# Designing a minibinder against an archaeal HPr protein

Our target is an archaeal member of the HPr family of small phosphocarrier proteins.

The target sequence: MTREVRLKVVNKSGLHARPAAIFVQNAKSFSSRIVVRKNGKSADSKNILQLLSLGIDMGDEIEIVAEGPDEDKAIEHLTKLLLEVLPEQDK

We start from a 92-residue minibinder: NNEEEEEEENRDWLLLLELVREEMEELFKKKIKEAEKKGDTKKAKKLRKMQKFISIILDYFIDKASKPDVKLTKEEKEIFFLMFKLIIKELQ

The two are predicted to dock like this:
């Protein structure tokens, strides 16, 4: 019904500016509803304003919840983006 | 290579600014429509003035970030985030 994962943000810039924009752009490619949570606060992963308002820094733990027809692919893709792609781009 | 890093930074800011502009446009459109449905013309007028002001500022930053040999200053980035926080607070 839903798919979720807990991640620790490892890129030095967290999810601010460039990493946040890239994350949102990638999240928009999926039809599932995708929510990011931090410390009891939630943001629509496809809304740059909401995501930036969470203030996600390096070392923060976040939860990504996806619900929809491509929920598994969304979680897999966004997990790889956060743990591998963005950290490599963010020296 | 500082030149390549500066160009990538501007491209990153352009992406961010374009996403923010898109979401701000939709947010203001929604808030104005809600105020008009309630007959709160005073709020709707205030929101339209805010939308116009924010649009001018975003156009300035987007235009500047779109130029390959122009870099957003530290002060401009700080002003952007300060304005972002104030706008979100007002719209909540």
């Amino acid at each position: 019904m839903t798919r979720e994962v807990r991640l620790k943000v490892v890129n030095k810039s967290g999810l601010h500016a460039r990493p946040a924009a890239i994350f949102v752009q990638n999240a928009k490619s999926f039809s599932s509803r995708i929510v990011v949570r931090k410390n009891g606060k939630s943001a629509d992963s496809k809304n740059i304003l909401q995501l930036l308002s969470l203030g996600i820094d390096m070392g923060d733990e976040i939860e990504i919840v996806a619900e929809g027809p491509d929920e598994d692919k969304a979680i897999e893709h966004l997990t790889k983006l956060l743990l591998e792609v963005l950290p490599e781009q963010d020296k | 290579n500082n030149e390549e890093e500066e160009e990538e930074e501007n491209r990153d800011w352009l992406l961010l600014l374009e996403l923010v502009r898109e979401e701000m446009e939709e947010l203001f459109k929604k808030k104005i429509k809600e105020a008009e449905k309630k007959g709160d013309t005073k709020k709707a007028k205030k929101l339209r003035k805010m939308q116009k002001f924010i649009s001018i500022i975003l156009d300035y930053f987007i235009d500047k970030a779109s130029k390959p040999d122009v870099k957003l200053t530290k002060e401009e980035k700080e002003i952007f985030f300060l304005m972002f926080k104030l706008i979100i607070k007002e719209l909540q």

The site on the target includes helical residues R18, A21, I22, V24, Q25, K28, I48, L49 and L52, and loop residues A17, K46 and N47. The binder faces it with its first and third helices.

All structures and changes in binding here come from prediction, not experiment. We compare each variant with the template, the best design up to that point. Replacements are always in the binder.

## 1. E8D/L16D

We begin with E8D/L16D, which is predicted to bind far more weakly. In the template, binder L16 rests against target A17, A21 and I48, while E8 only grazes target R18. The variant has no reliable docking position. A charge pressed into a nonpolar patch is the likely problem, though the two replacements are not separated.

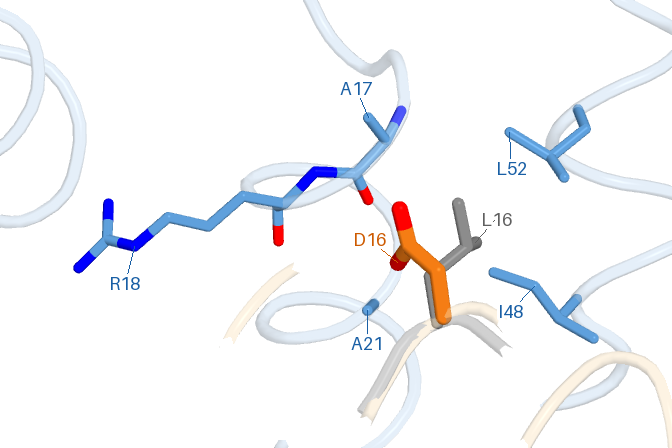
L16D laid onto the template's pose near target A17, A21 and I48, with the old side chain gray, the new one orange and target residues blue. Throughout, dashed lines are the polar contacts of just the one model drawn; the description keeps to bonds found in a majority of the models.

## 2. D12N/E23P

With D12N/E23P, predicted binding is sharply reduced. Binder D12 forms a salt bridge with target R18, and E23 hydrogen-bonds to target N47 while lying against I48 and L49. Asparagine removes the charge needed for the bridge, and proline tends to break a helix. Either could explain why the model no longer settles on a complex.

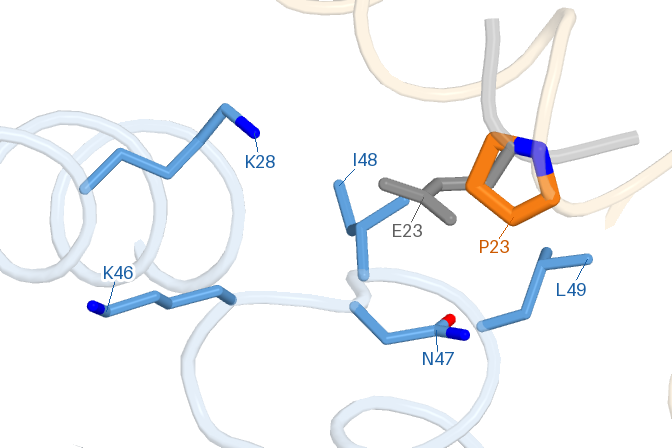
E23P with target N47, I48 and L49.

## 3. L19Y/F84Y

L19Y/F84Y is expected to be a much weaker binder. Binder L19 normally meets target A21, V24 and I48, and F84, on the third helix, meets target L49 and L52. Each tyrosine brings a hydroxyl to a greasy surface, where it may lack a hydrogen-bond partner. The variant's placement is too uncertain to tell us more.

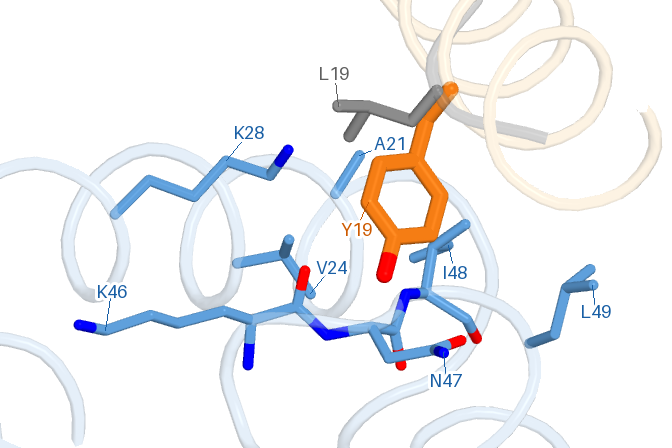
L19Y laid onto the template's pose near target A21, V24 and I48.

## 4. L16Q/M24V

Next is L16Q/M24V, and predicted binding falls steeply, with no dependable pose. Glutamine is uncharged, but still a polar partner for target A17, A21 and I48. Valine is shorter than methionine and less comfortable in a helix, so it may give up binder M24's contact with target L49. Both could contribute.

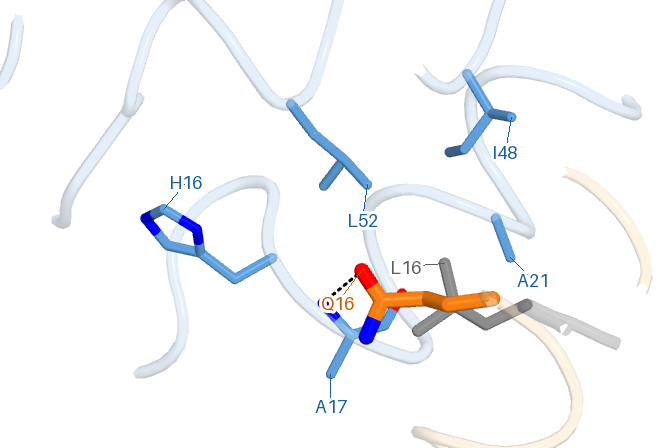
L16Q with target A17, A21 and I48.

## 5. E22A/L27I

E22A/L27I is predicted to bind more weakly. Both positions are peripheral: binder E22 brushes target K28, and L27 brushes target L49. Alanine removes a possible attraction to the lysine, and isoleucine branches close to the helix backbone. Still, such light contacts do little to explain why the docking becomes uncertain.

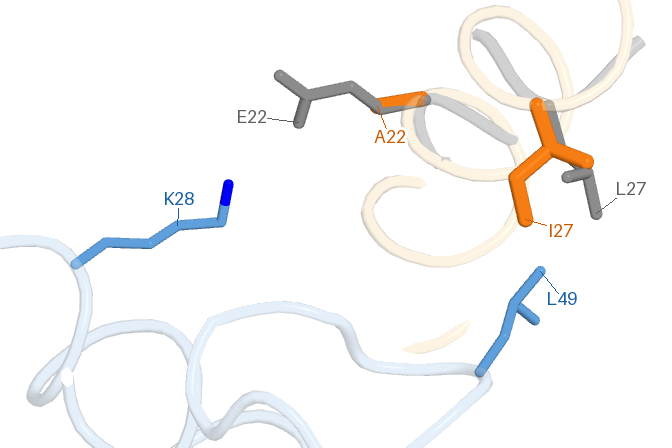
L27I and E22A with target K28 and L49.

## 6. D12A/L19F

For D12A/L19F, predicted binding is essentially unchanged. Binder A12 cannot form the salt bridge, but it touches target R18 and I22. F19 keeps the leucine's contacts with target A21, V24 and I48 and extends to Q25 and K28.

So this combination can do without the bridge, and there is room for a ring at position 19. A gain may be offsetting a loss, or both replacements may be neutral. We keep the template.

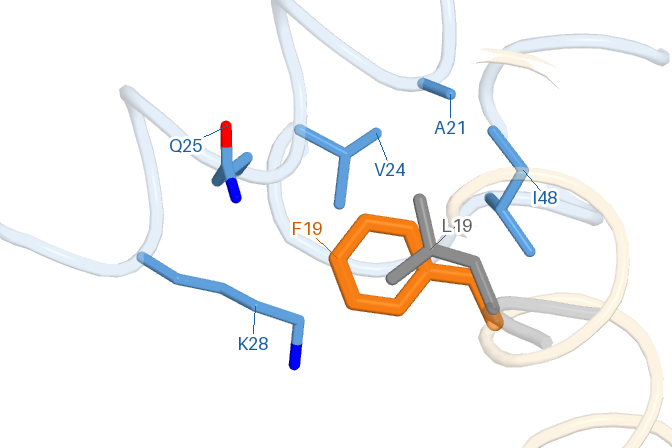
L19F with target A21, V24, Q25, K28 and I48.

## 7. E9I

E9I also leaves predicted binding about the same. Neither the glutamate nor the isoleucine makes lasting contact with the target. A hydrophobic side chain presumably offers little when it has nothing to lie against, and we do not carry it forward.

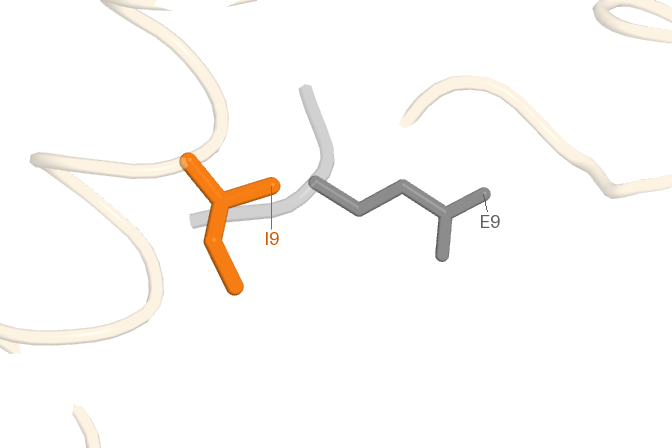
E9I, with no target residue close enough to be drawn.

## 8. E8R/E23D

E8R/E23D is predicted to bind far more tightly. Binder D23 stays against target N47, I48 and L49, but its hydrogen bond now goes to the backbone of I48 instead of N47. A short carboxylate is well suited to accepting a bond from a backbone amide, and has less flexibility to lose than glutamate.

Binder R8, meanwhile, puts a positive charge near target R18, which ought to be unfavorable. That makes D23 the more plausible source of the gain, though we never see it alone. Both replacements enter the template.

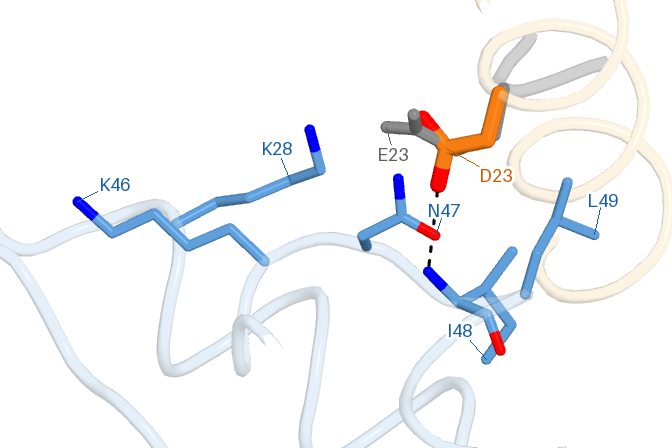
E23D with target N47, I48 and L49.

## 9. F81M

With F81M, predicted binding is improved. Binder F81 sat against target A17, whereas the methionine only skims A17 and L52. The interesting change is elsewhere: binder W13 now contacts A17. Perhaps the slimmer, more flexible side chain lets the tryptophan settle in. This single replacement earns the credit and joins the template.

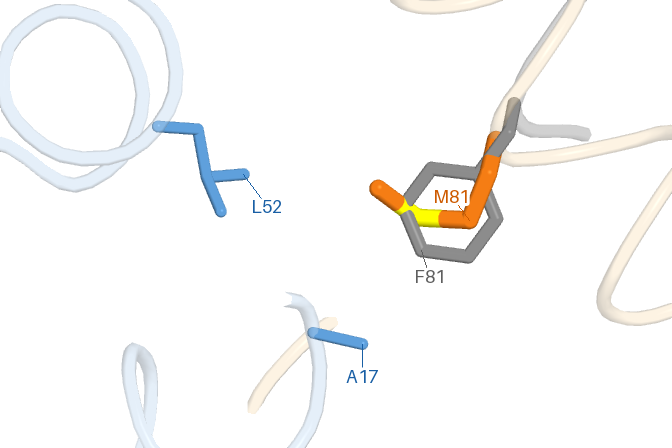
F81M with target A17 and L52.

## 10. L19D

L19D is expected to be a far weaker binder. In the current template, binder L19 spans target A21, V24, K28 and I48. With aspartate there, the model cannot place the binder with confidence. Even with a lysine nearby, this spot appears to want hydrophobic bulk, which fits the earlier tolerance of phenylalanine.

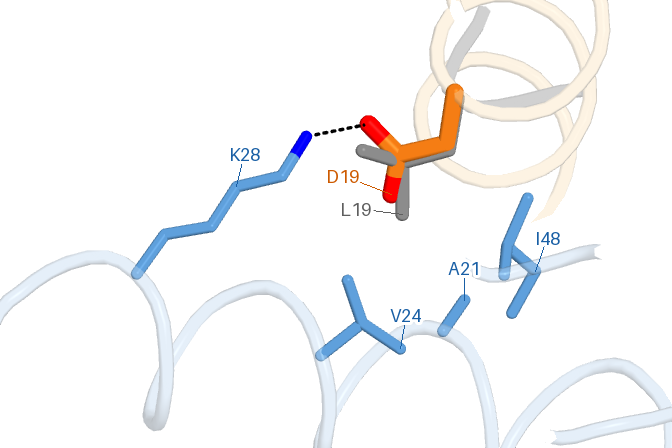
L19D with target A21, V24, K28 and I48.

## 11. L16E/F84L

Predicted binding is greatly reduced for L16E/F84L, and no clear complex emerges. Glutamate brings charge to target A17, A21 and I48, while leucine offers target L49 and L52 less surface than the ring did. Aspartate, glutamine and glutamate at binder position 16 have now all accompanied large predicted losses. That suggests a need for a nonpolar residue, though each came with another replacement.

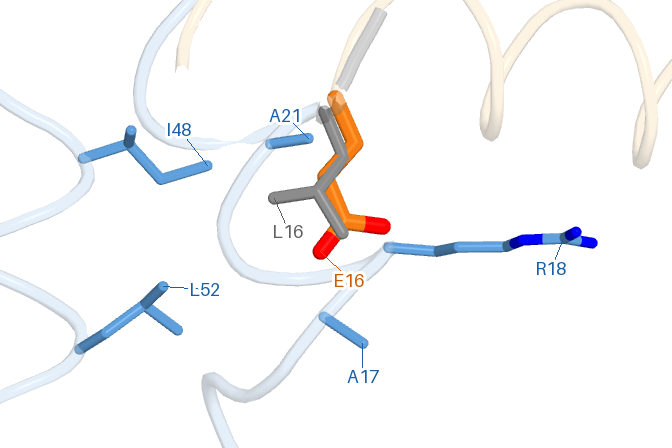
L16E with target A17, A21 and I48.

## 12. D12L/V20K

D12L/V20K is predicted to bind much more weakly, with no trustworthy pose. Leucine removes binder D12's salt bridge to target R18. Lysine puts a long, charged chain where binder V20 touched target I48 and L49. Since a variant with alanine at position 12 held its ground, the lysine is the likelier cause, although leucine's extra bulk could matter too.

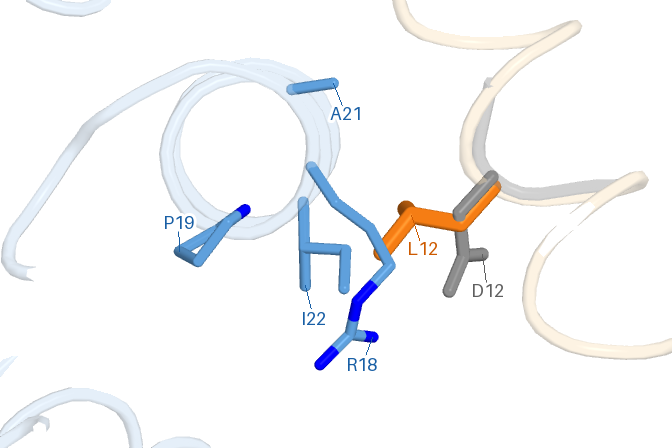
D12L laid onto the template's pose near target R18 and I22.

## 13. L15Y/Q92Y

For L15Y/Q92Y, predicted binding drops a long way, yet we still have contacts to inspect. Binder Y15 meets target A21 and Q25, just as leucine did. At the binder's tail, Q92's faint contact with target S53 gives way to faint contacts with N47, L49 and Q50.

Binder L19 also loses target K28. The larger ring at position 15 may nudge the helix, but these modest shifts do not fully explain the size of the loss.

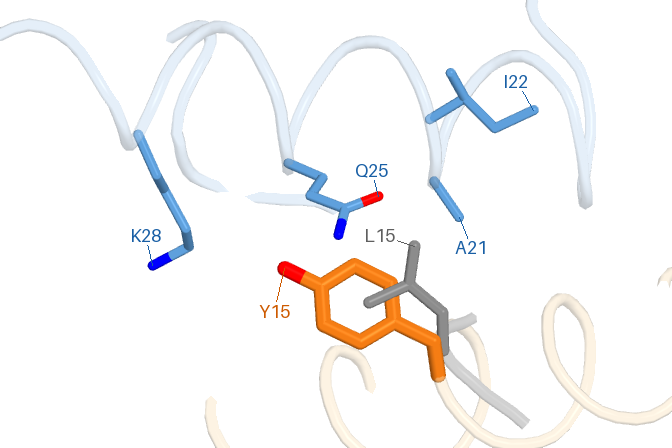
L15Y with target A21, I22, Q25 and K28.

## 14. L15I/L19E

L15I/L19E is expected to be a much weaker binder, and its docking is unresolved. Glutamate at binder position 19 faces the largely nonpolar surface of target A21, V24 and I48, so the result echoes L19D. Isoleucine may also fit target A21 and Q25 less well than leucine, but we cannot separate its effect.

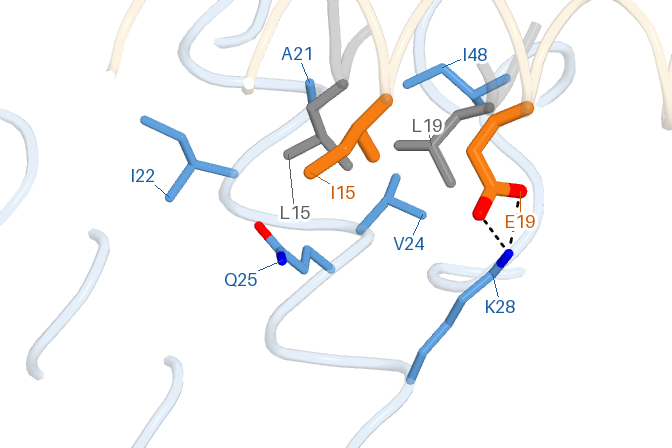
L19E and L15I with target A21, V24, Q25, K28 and I48.

## 15. W13I/L15I

With W13I/L15I, predicted binding is strongly reduced. Binder I13 does not maintain the tryptophan's contact with target A17. I15 keeps target Q25 but loses A21, and binder V20 loses target L49. Both replacements are hydrophobic, so the lesson seems to concern shape: isoleucine lacks tryptophan's reach and branches earlier than leucine.

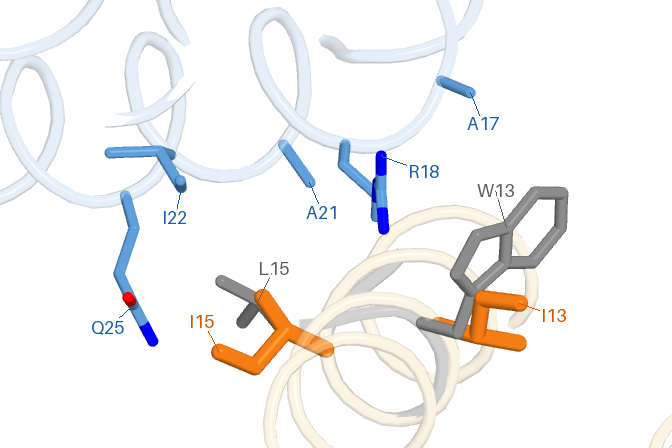
L15I and W13I with target A17, R18, A21 and Q25.

## 16. V20I/D23Y

V20I/D23Y is predicted to bind far more weakly, and the model finds no convincing arrangement. Tyrosine replaces the compact carboxylate that bonds to the backbone of target I48, and isoleucine adds bulk against target I48 and L49. Losing that hydrogen bond is a plausible cause, as is crowding from either replacement.

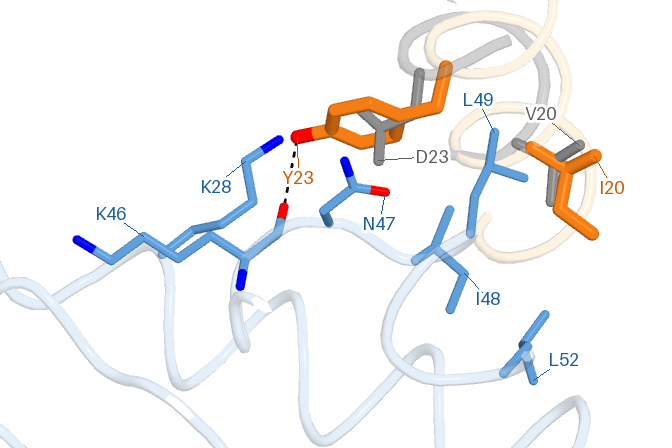
D23Y and V20I with target N47, I48 and L49.

## 17. L16F/I88M

L16F/I88M is predicted to bind more tightly. Binder F16 retains target A17, A21 and I48 and also reaches L52. M88 touches target L49, as isoleucine did. Binder V20 loses its contacts with target I48 and L49, so the surfaces seem to fit together a little differently.

The ring's broader coverage is an appealing explanation, but methionine may share the credit. We keep both replacements.

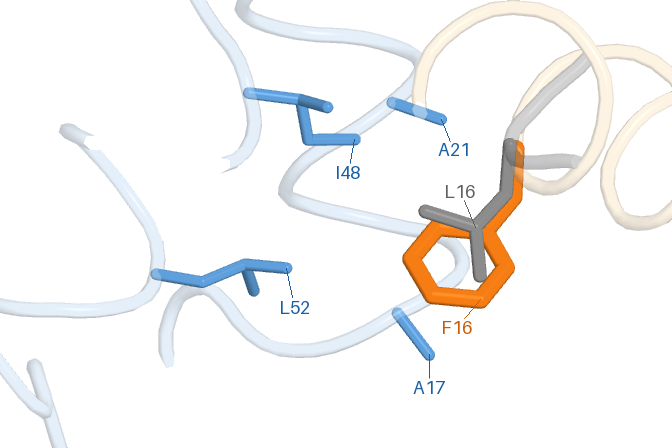
L16F with target A17, A21, I48 and L52.

## What this target wants from a binder

The best design carries E8R/L16F/E23D/F81M/I88M. It is expected to be a far stronger binder than the starting design, and its interface is modelled with confidence.

The final sequence: NNEEEEERENRDWLLFLELVREDMEELFKKKIKEAEKKGDTKKAKKLRKMQKFISIILDYFIDKASKPDVKLTKEEKEIFMLMFKLIMKELQ

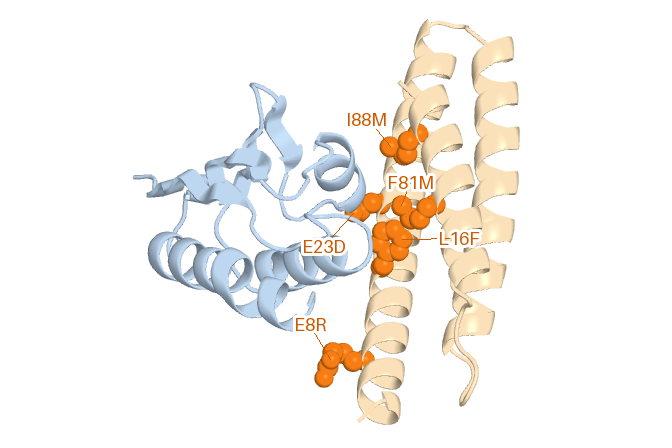
The final complex, with the target pale blue, the binder pale orange and side chains that differ from the start as orange spheres.

The predictions favor a hydrophobic face on the binder's first helix. Position 16 does best in the design with phenylalanine, covering target A17, A21, I48 and L52. Position 19 suits leucine, and apparently phenylalanine, against target A21, V24 and I48. Beside them, binder L15 meets target A21 and Q25, and W13 reaches target A17 and R18, seemingly helped by methionine at binder position 81. Binder M24, L27, F84 and M88 gather nonpolar side chains around target L49, with F84 also touching L52.

Acidic residues flank that face. The predictions favor a short aspartate at binder position 23, hydrogen-bonded to the backbone of target I48. Binder D12 pairs with target R18, although that bridge appears less essential.

The clearest thing to avoid is a charge at binder position 19. With less certainty, because the replacements came in pairs, the predictions also disfavor polar residues at 16, tyrosine at 19, lysine or isoleucine at 20, proline or tyrosine at 23, and the substitutes tried for W13, L15 and F84. Overall, they favor well-fitted nonpolar side chains in the middle of the site, with charges kept at its edges.